The starting design is an antibody Fv set against an HTH iclR-type domain-containing protein from unclassified Acidobacteriota, with both VH and VL at the interface. Every structure here is predicted, and every statement about binding is computed from those structures rather than measured.

Target: MARVPHYKTNVSPYRVQVLDRALAALAILANNSSDCRLAELCPALKLHKSTVHRLMMVLEQHRLVVKNPETGRYRLG

Starting design: VH: EVQLQQSGPELEKPGASVKISCMASGYTFTDSVMNWVKQSNGKSLEWIGNIYPKTGRARYNQKFKDKATLTVDKSSSTAYMQLKSLTSEDSAVYYCARRDARDEDSEGFDYWGQGTSVTVSS VL: DIVMTQSPATLSVTPGDRVSLSCRASQSIIDNVHWYQQKSHESPRLLIKYASESVIPSRFSGSGSGSDFTLSINSVEPEDVGVYYCQNTRELPYTFGSGTKLEIK

In silico complex, binder last:
Amino acid sequence: MARVPHYKTNVSPYRVQVLDRALAALAILANNSSDCRLAELCPALKLHKSTVHRLMMVLEQHRLVVKNPETGRYRLG
Amino acid sequence: EVQLQQSGPELEKPGASVKISCMASGYTFTDSVMNWVKQSNGKSLEWIGNIYPKTGRARYNQKFKDKATLTVDKSSSTAYMQLKSLTSEDSAVYYCARRDARDEDSEGFDYWGQGTSVTVSS
Amino acid sequence: DIVMTQSPATLSVTPGDRVSLSCRASQSIIDNVHWYQQKSHESPRLLIKYASESVIPSRFSGSGSGSDFTLSINSVEPEDVGVYYCQNTRELPYTFGSGTKLEIK
């Protein structure tokens, strides 16, 4: 049986911060009934605008989010 | 200098149609979204809808979807709003108002036309 | 539709006063509120976007978030007479408040 040992109580050795941030962004968009501005995502994620912008660009490239060209707001793809 | 020049006042009979123009200058017409606003009794403001000249896509306030039709002519940098089946309830001042589409934080209407008065006689 | 409720309907002030105009949304709009000034016989003019971002450096400032918003005028001047509107852009349809008329005593 190839089970992974018990993790430390404070920090998981399998945490990938950029993935956690991207998933948190998707969760925020899923929890809102309306499109969100980049400036709305920044405080919710507690991240700088440049970091959130890069996350949204990658997520859009993979079609997980869509940017409205008329408003610049993001929604789930 | 950005300017939105609207067509002149209209006096119409009930049941008629009117087409208001809004000629844009001083910016690239396809870089902004054109909004239309009704002002009733000199105070009440209502959003009618908007149109994105780049795509021709219009969006309407449900209240006005059977009243107003929004179009653009990119070659003349002009937006149009047609109001049909006019009644006295349509007597108002109508504005075109621009929203810059290039900036992500630009949903305020930064430039407005001078307004077009429409009067529908009884 | 999101209802924008402005108070007071009319505000009579003396030049030099500091004043505050209230705008309340029927649900949270985060910071998606913009403020306009309309002087007599003129088109509306954008003063503040996104609750607190001044469009032009001026005596006007905006504050608030969620559903309660304020437009403040540091020191009222006679040329500030007019009607002030708040506007929701959180979702369609965009909606305006009924306006606050600012008058000089």

Numbering is sequential along each chain. Binder residues carry VH or VL, and unlabelled residues belong to the target. VH V33, VH Y52, VH R59 and VH R99 gather around E70 in a target loop. Acidic residues of CDR-H3 pair with R37, K49 and R73, while the VL loops cover R37 and the helical residue E40.

The first variant is VH D105→N / VL D31→R / VL N32→D. Originally, VH D105 forms salt bridges with R37 and K49, VL D31 pairs with R37 while lying near E40, and VL N32 hydrogen-bonds to R37, E40 and R73. Predicted binding is far weaker, and the model finds no reliable placement for the binder. Removing acidic partners of R37 and putting an arginine beside it is a plausible cause, though the replacements cannot be separated.

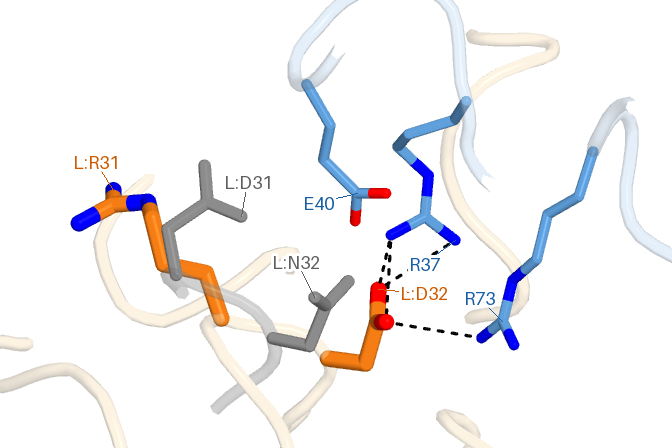
VL N32→D and VL D31→R beside R37, E40 and R73, with old side chains in gray, new ones in orange and target residues in blue. Each close-up shows one of several predicted models, with close polar atoms joined by dashes; the text follows the consensus of the predictions, so the two can differ.

Again from the start comes VH D105→N / VL D31→E / VL R90→K. Both aspartates pair with R37, while VL R90 in CDR-L3 bonds to the D35 backbone and forms a salt bridge with E40, close to R73. The calculation strongly disfavors this variant, and its docking is uncertain. The VL replacements preserve charge, so the cost may lie in altered reach, in the lost charge at VH 105, or in both.

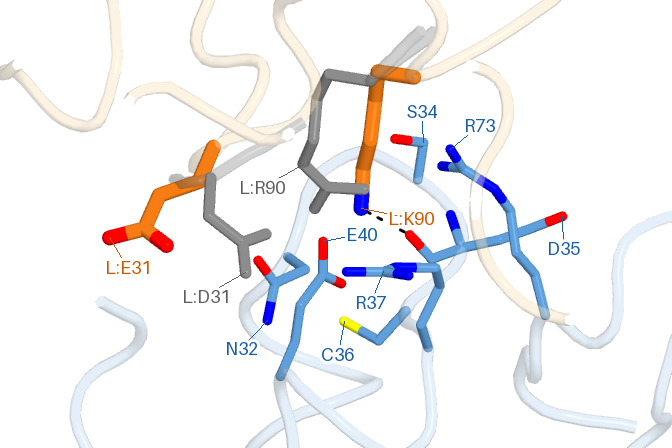
VL R90→K and VL D31→E, with target residues including D35, R37, E40 and R73.

VH A101→V enlarges a CDR-H3 residue that only grazes P69 and E70. Predicted affinity is essentially unchanged, so the starting design remains the current lead. Valine does rest against E70, but that extra contact apparently adds little.

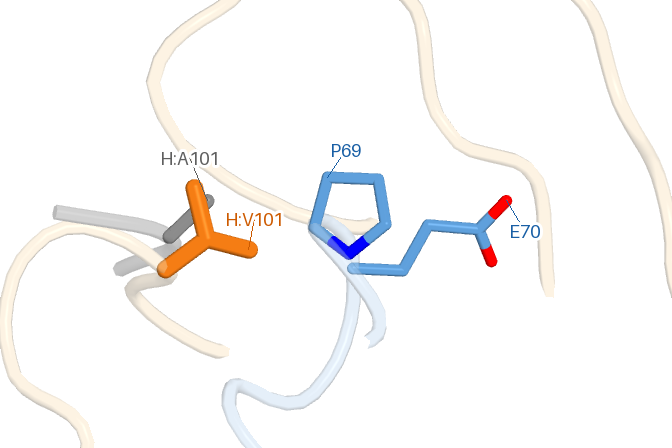
VH A101→V next to P69 and E70.

In VH R57→Y / VH A101→W / VL Y50→E, the old VH residues both brush E70, and VL Y50 in CDR-L2 lies against R37. Predicted affinity is much lower. With no dependable structure, the reason is a guess: large rings may crowd the E70 loop, or glutamate may be a poor substitute for an aromatic face against R37.

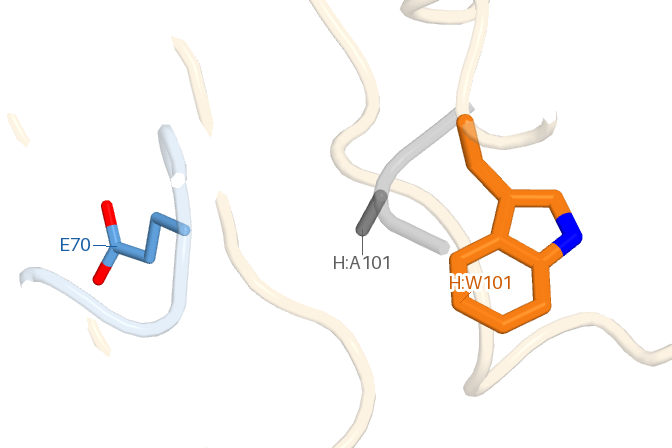
VH A101→W near E70, with the variant overlaid on the earlier design's pose.

VL T89→P / VL R90→H / VL Y94→Q reworks CDR-L3, where VL T89 lightly touches R73, VL R90 holds D35 and E40, and VL Y94 skims T71. This combination is predicted to diminish binding sharply, and no convincing complex emerges. Histidine probably lacks the reach and charge to hold E40, and proline could distort the loop.

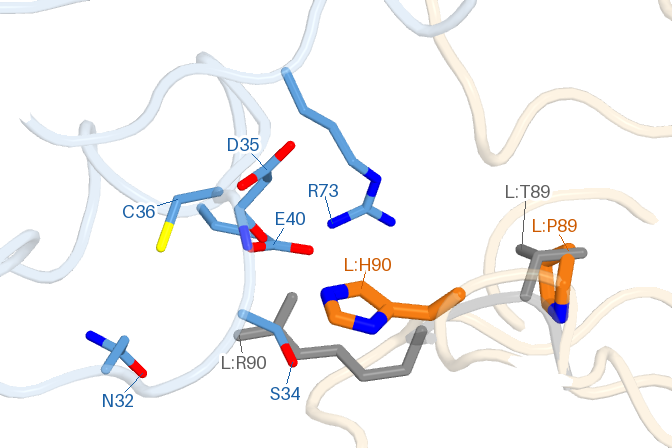
VL R90→H and VL T89→P overlaid on the earlier design's pose, near S34, D35, E40 and R73.

The next variant is VH R99→W / VL I30→F / VL E53→Q. VH R99 bonds to the E70 backbone, VL I30 in CDR-L1 leans on E40, and VL E53 has no lasting target contact. Predicted binding is stronger, and this becomes the current lead. Phenylalanine spreads across A39, E40 and P43, whereas tryptophan only grazes E70 and R73. Elsewhere, VL T89 gains a backbone hydrogen bond to R73, VL D31 no longer sits near the like charge of E40, and VH D105 loses its bridge to R37. Broader coverage of the helix is a likely contributor, although this variant does not isolate it.

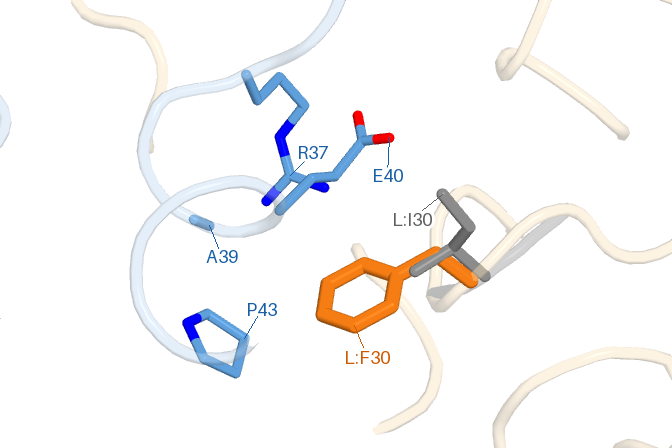
VL I30→F beside R37, A39, E40 and P43.

VL F30→V exchanges the ring lying on A39, E40 and P43 for a small branched side chain. Predicted affinity is lower, and phenylalanine stays. Valine scarcely reaches E40, and VH E107 loses its bridge to R73, although VH D105 regains R37. This single replacement suggests that the position needs size as well as hydrophobicity.

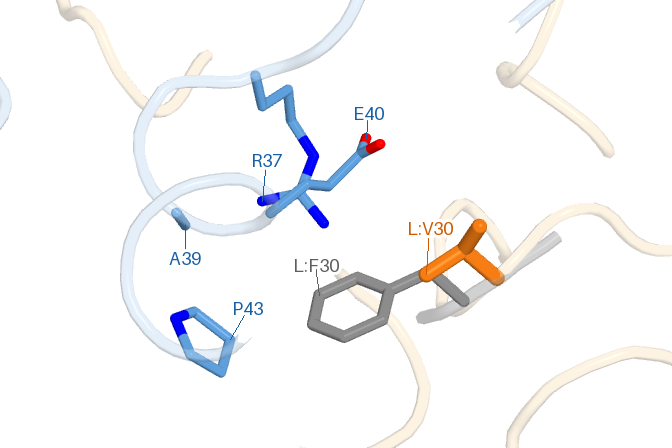
VL F30→V beside R37, A39, E40 and P43.

VH Y52→L / VH D105→I / VL N32→Q alters, respectively, a ring against E70, a salt bridge to K49, and hydrogen bonds to R37 and E40. The variant is heavily disfavored by the calculation and cannot be placed with confidence. Lost aromatic packing, lost charge and an overlong amide are all possible reasons.

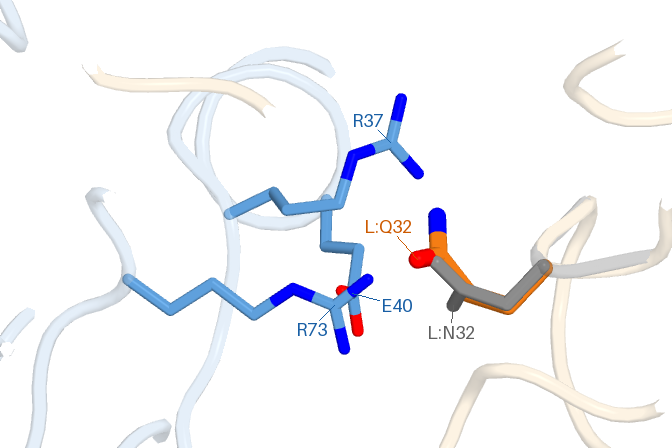
VL N32→Q overlaid on the earlier design's pose, with R37, E40 and R73.

VL E91→N replaces a CDR-L3 glutamate that hydrogen-bonds to S34. The replacement is predicted to boost binding and joins the current lead. Asparagine itself hardly contacts S34, but VH W99 now bonds to the E70 backbone, VH D105 recovers R37, and VH E107 settles against T71. The local contact does not explain the gain. Removing a negative charge near the loop bearing D35 may let the whole Fv seat better.

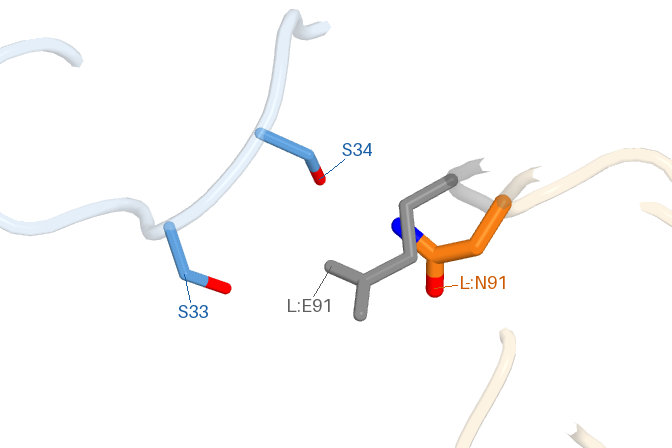
VL E91→N next to S33 and S34.

VL S54→T adds a methyl group to a CDR-L2 residue with no persistent target contact. The calculation shows no real preference, and serine is kept. Threonine also stays off the target, which probably explains the indifference.

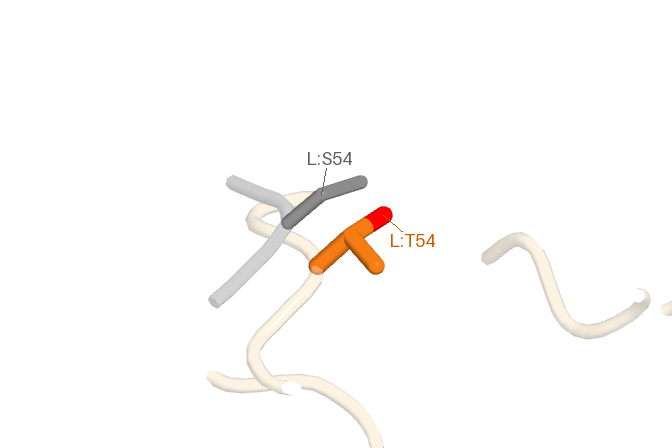
VL S54→T, with no target residue near enough to be drawn.

In VH A101→S / VL N32→E / VL Q53→D, the alanine rests on E70, the asparagine bonds to R37, E40 and R73, and the glutamine just reaches R37. Predicted binding is much weaker than for the current lead, with no trustworthy pose. A neutral amide can serve both the arginines and E40, whereas a glutamate might be repelled by E40. The other replacements may also contribute.

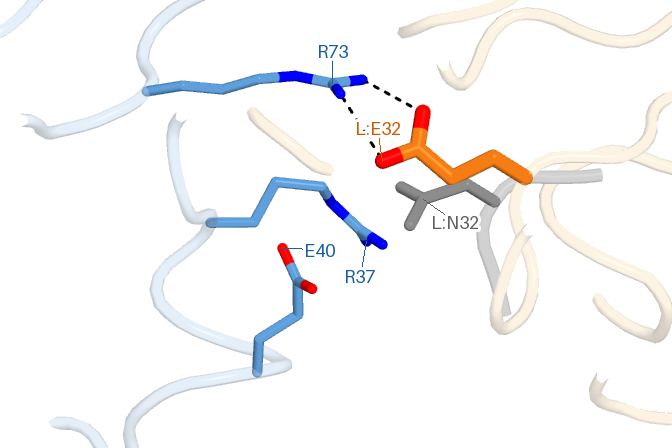
VL N32→E among R37, E40 and R73.

VH E104→Q / VH E107→Y / VL T89→V changes both CDR3 loops. VH E104 touches L38, VH E107 lies on T71 and pairs with R73, and VL T89 makes a backbone bond to R73. Predicted affinity is far lower. The backbone bond survives and tyrosine finds T71 and G72, but glutamine leaves the target, the R73 salt bridge disappears, and VH D105 releases R37. The new packing seems unable to make up for the lost charge pairing.

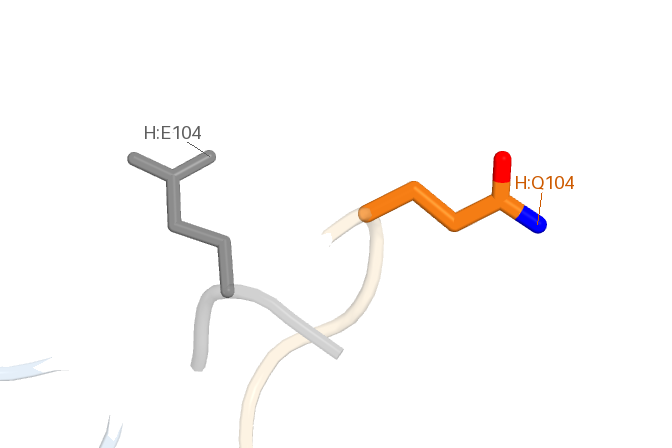
VH E104→Q, with the old binder overlaid on the new pose and no target residue close enough to draw.

Next is VH S106→Y / VL Y50→V / VL N91→T. VH S106 brushes E70 and T71, VL Y50 supports R37, and VL N91 lightly meets S34. The calculation disfavors this variant. The new tyrosine has no stable contact, threonine still only skims S34, and valine barely reaches R37, which trades VH D105 for VH E107 as a partner. Losing the ring against R37 may account for part of the decline.

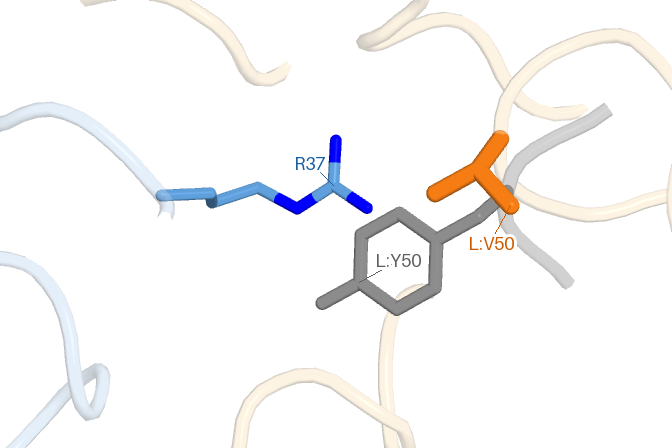
VL Y50→V next to R37.

In VH A101→V / VH G108→F / VL S52→T, only the alanine has a steady target contact beforehand, against E70. Predicted affinity is higher, making this the current lead. Valine merely grazes P69 and E70, and neither of the other new residues engages the target. However, VH D103 gains a backbone hydrogen bond to K67, and VL R90 presses against E40. An indirect effect on loop shape is plausible. Since VH A101→V alone made no difference earlier, its companions or the changed background may matter.

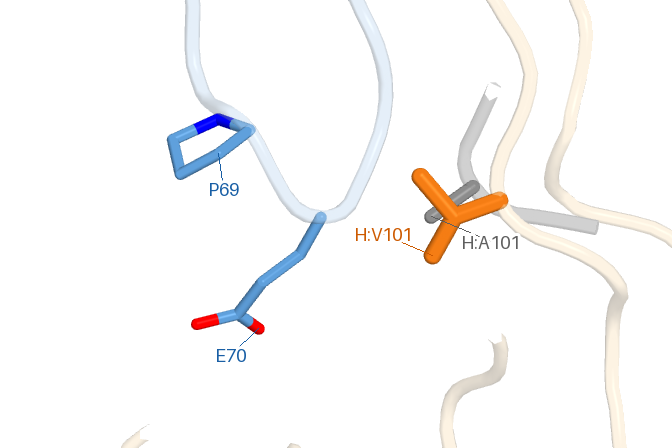
VH A101→V beside P69 and E70.

VH E107→D / VL N32→S / VL R90→K shortens side chains in the polar network. VH E107 contacts T71 and R73, VL N32 links R37, E40 and R73, and VL R90 holds D35 and E40. Predicted binding is weaker. Aspartate keeps the R73 bridge but loses its packing, and serine bonds only to R73. Lysine retains the polar contacts and adds a bond to the target's N32, yet no longer lies snugly on E40. Preserving charge thus appears insufficient without the same reach.

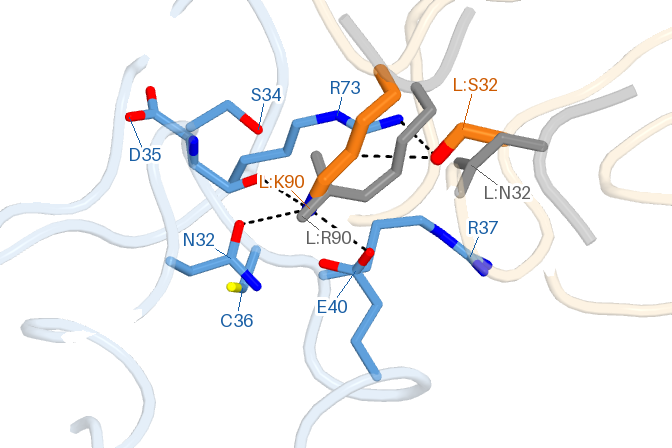
VL R90→K and VL N32→S, with target residues including N32, D35, R37, E40 and R73.

VH W99→R / VL F30→I / VL S54→T restores the original residues at VH 99 and VL 30. The tryptophan bonds to the E70 backbone and rests on T71, the phenylalanine covers A39, E40 and P43, and the serine is off the target. These replacements are predicted to diminish binding greatly. Arginine keeps the backbone bond without the T71 packing, isoleucine covers only E40, and VL D31 again sits near E40. Because VL S54→T was neutral alone, the loss of one or both rings is the likely cause.

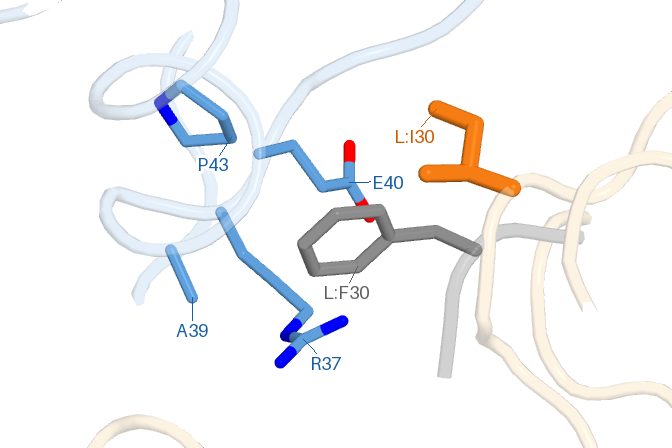
VL F30→I beside R37, A39, E40 and P43.

The best design overall carries VH R99→W / VH A101→V / VH G108→F / VL I30→F / VL S52→T / VL E53→Q / VL E91→N. Its predicted binding is far stronger than that of the start, and its interface is modelled with confidence.

Final design: VH: EVQLQQSGPELEKPGASVKISCMASGYTFTDSVMNWVKQSNGKSLEWIGNIYPKTGRARYNQKFKDKATLTVDKSSSTAYMQLKSLTSEDSAVYYCARWDVRDEDSEFFDYWGQGTSVTVSS VL: DIVMTQSPATLSVTPGDRVSLSCRASQSIFDNVHWYQQKSHESPRLLIKYATQSVIPSRFSGSGSGSDFTLSINSVEPEDVGVYYCQNTRNLPYTFGSGTKLEIK

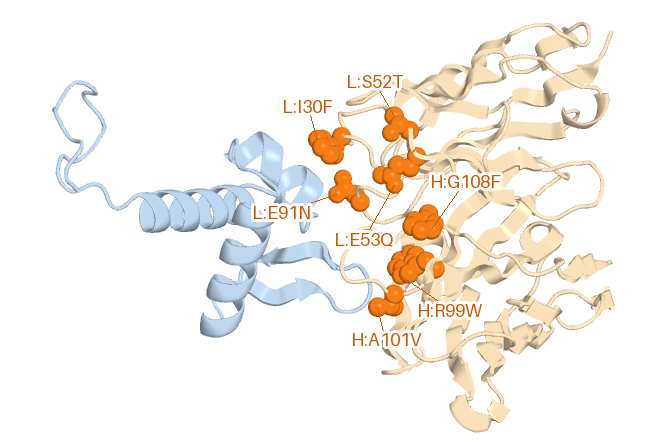
The whole final complex, with the target in pale blue, the binder in pale orange and side chains that differ from the start as orange spheres.

Against this target, the predictions favor aromatic packing around a closely fitted polar network. The clearest preferences, each from a single replacement, are phenylalanine over valine at VL 30, covering A39, E40 and P43, and asparagine over glutamate at VL 91, beside S34. Combined variants suggest keeping rings at VH 52 and VH 99 against the E70 loop, and at VL 50 against R37. They also support acids at VH 104, VH 105, VH 107 and VL 31 for K49, R37 and R73, a short neutral amide at VL 32, and arginine at VL 90 for D35 and E40. The calculation disfavors variants that neutralize, reverse or resize several members of this network together, even when the replacements look conservative.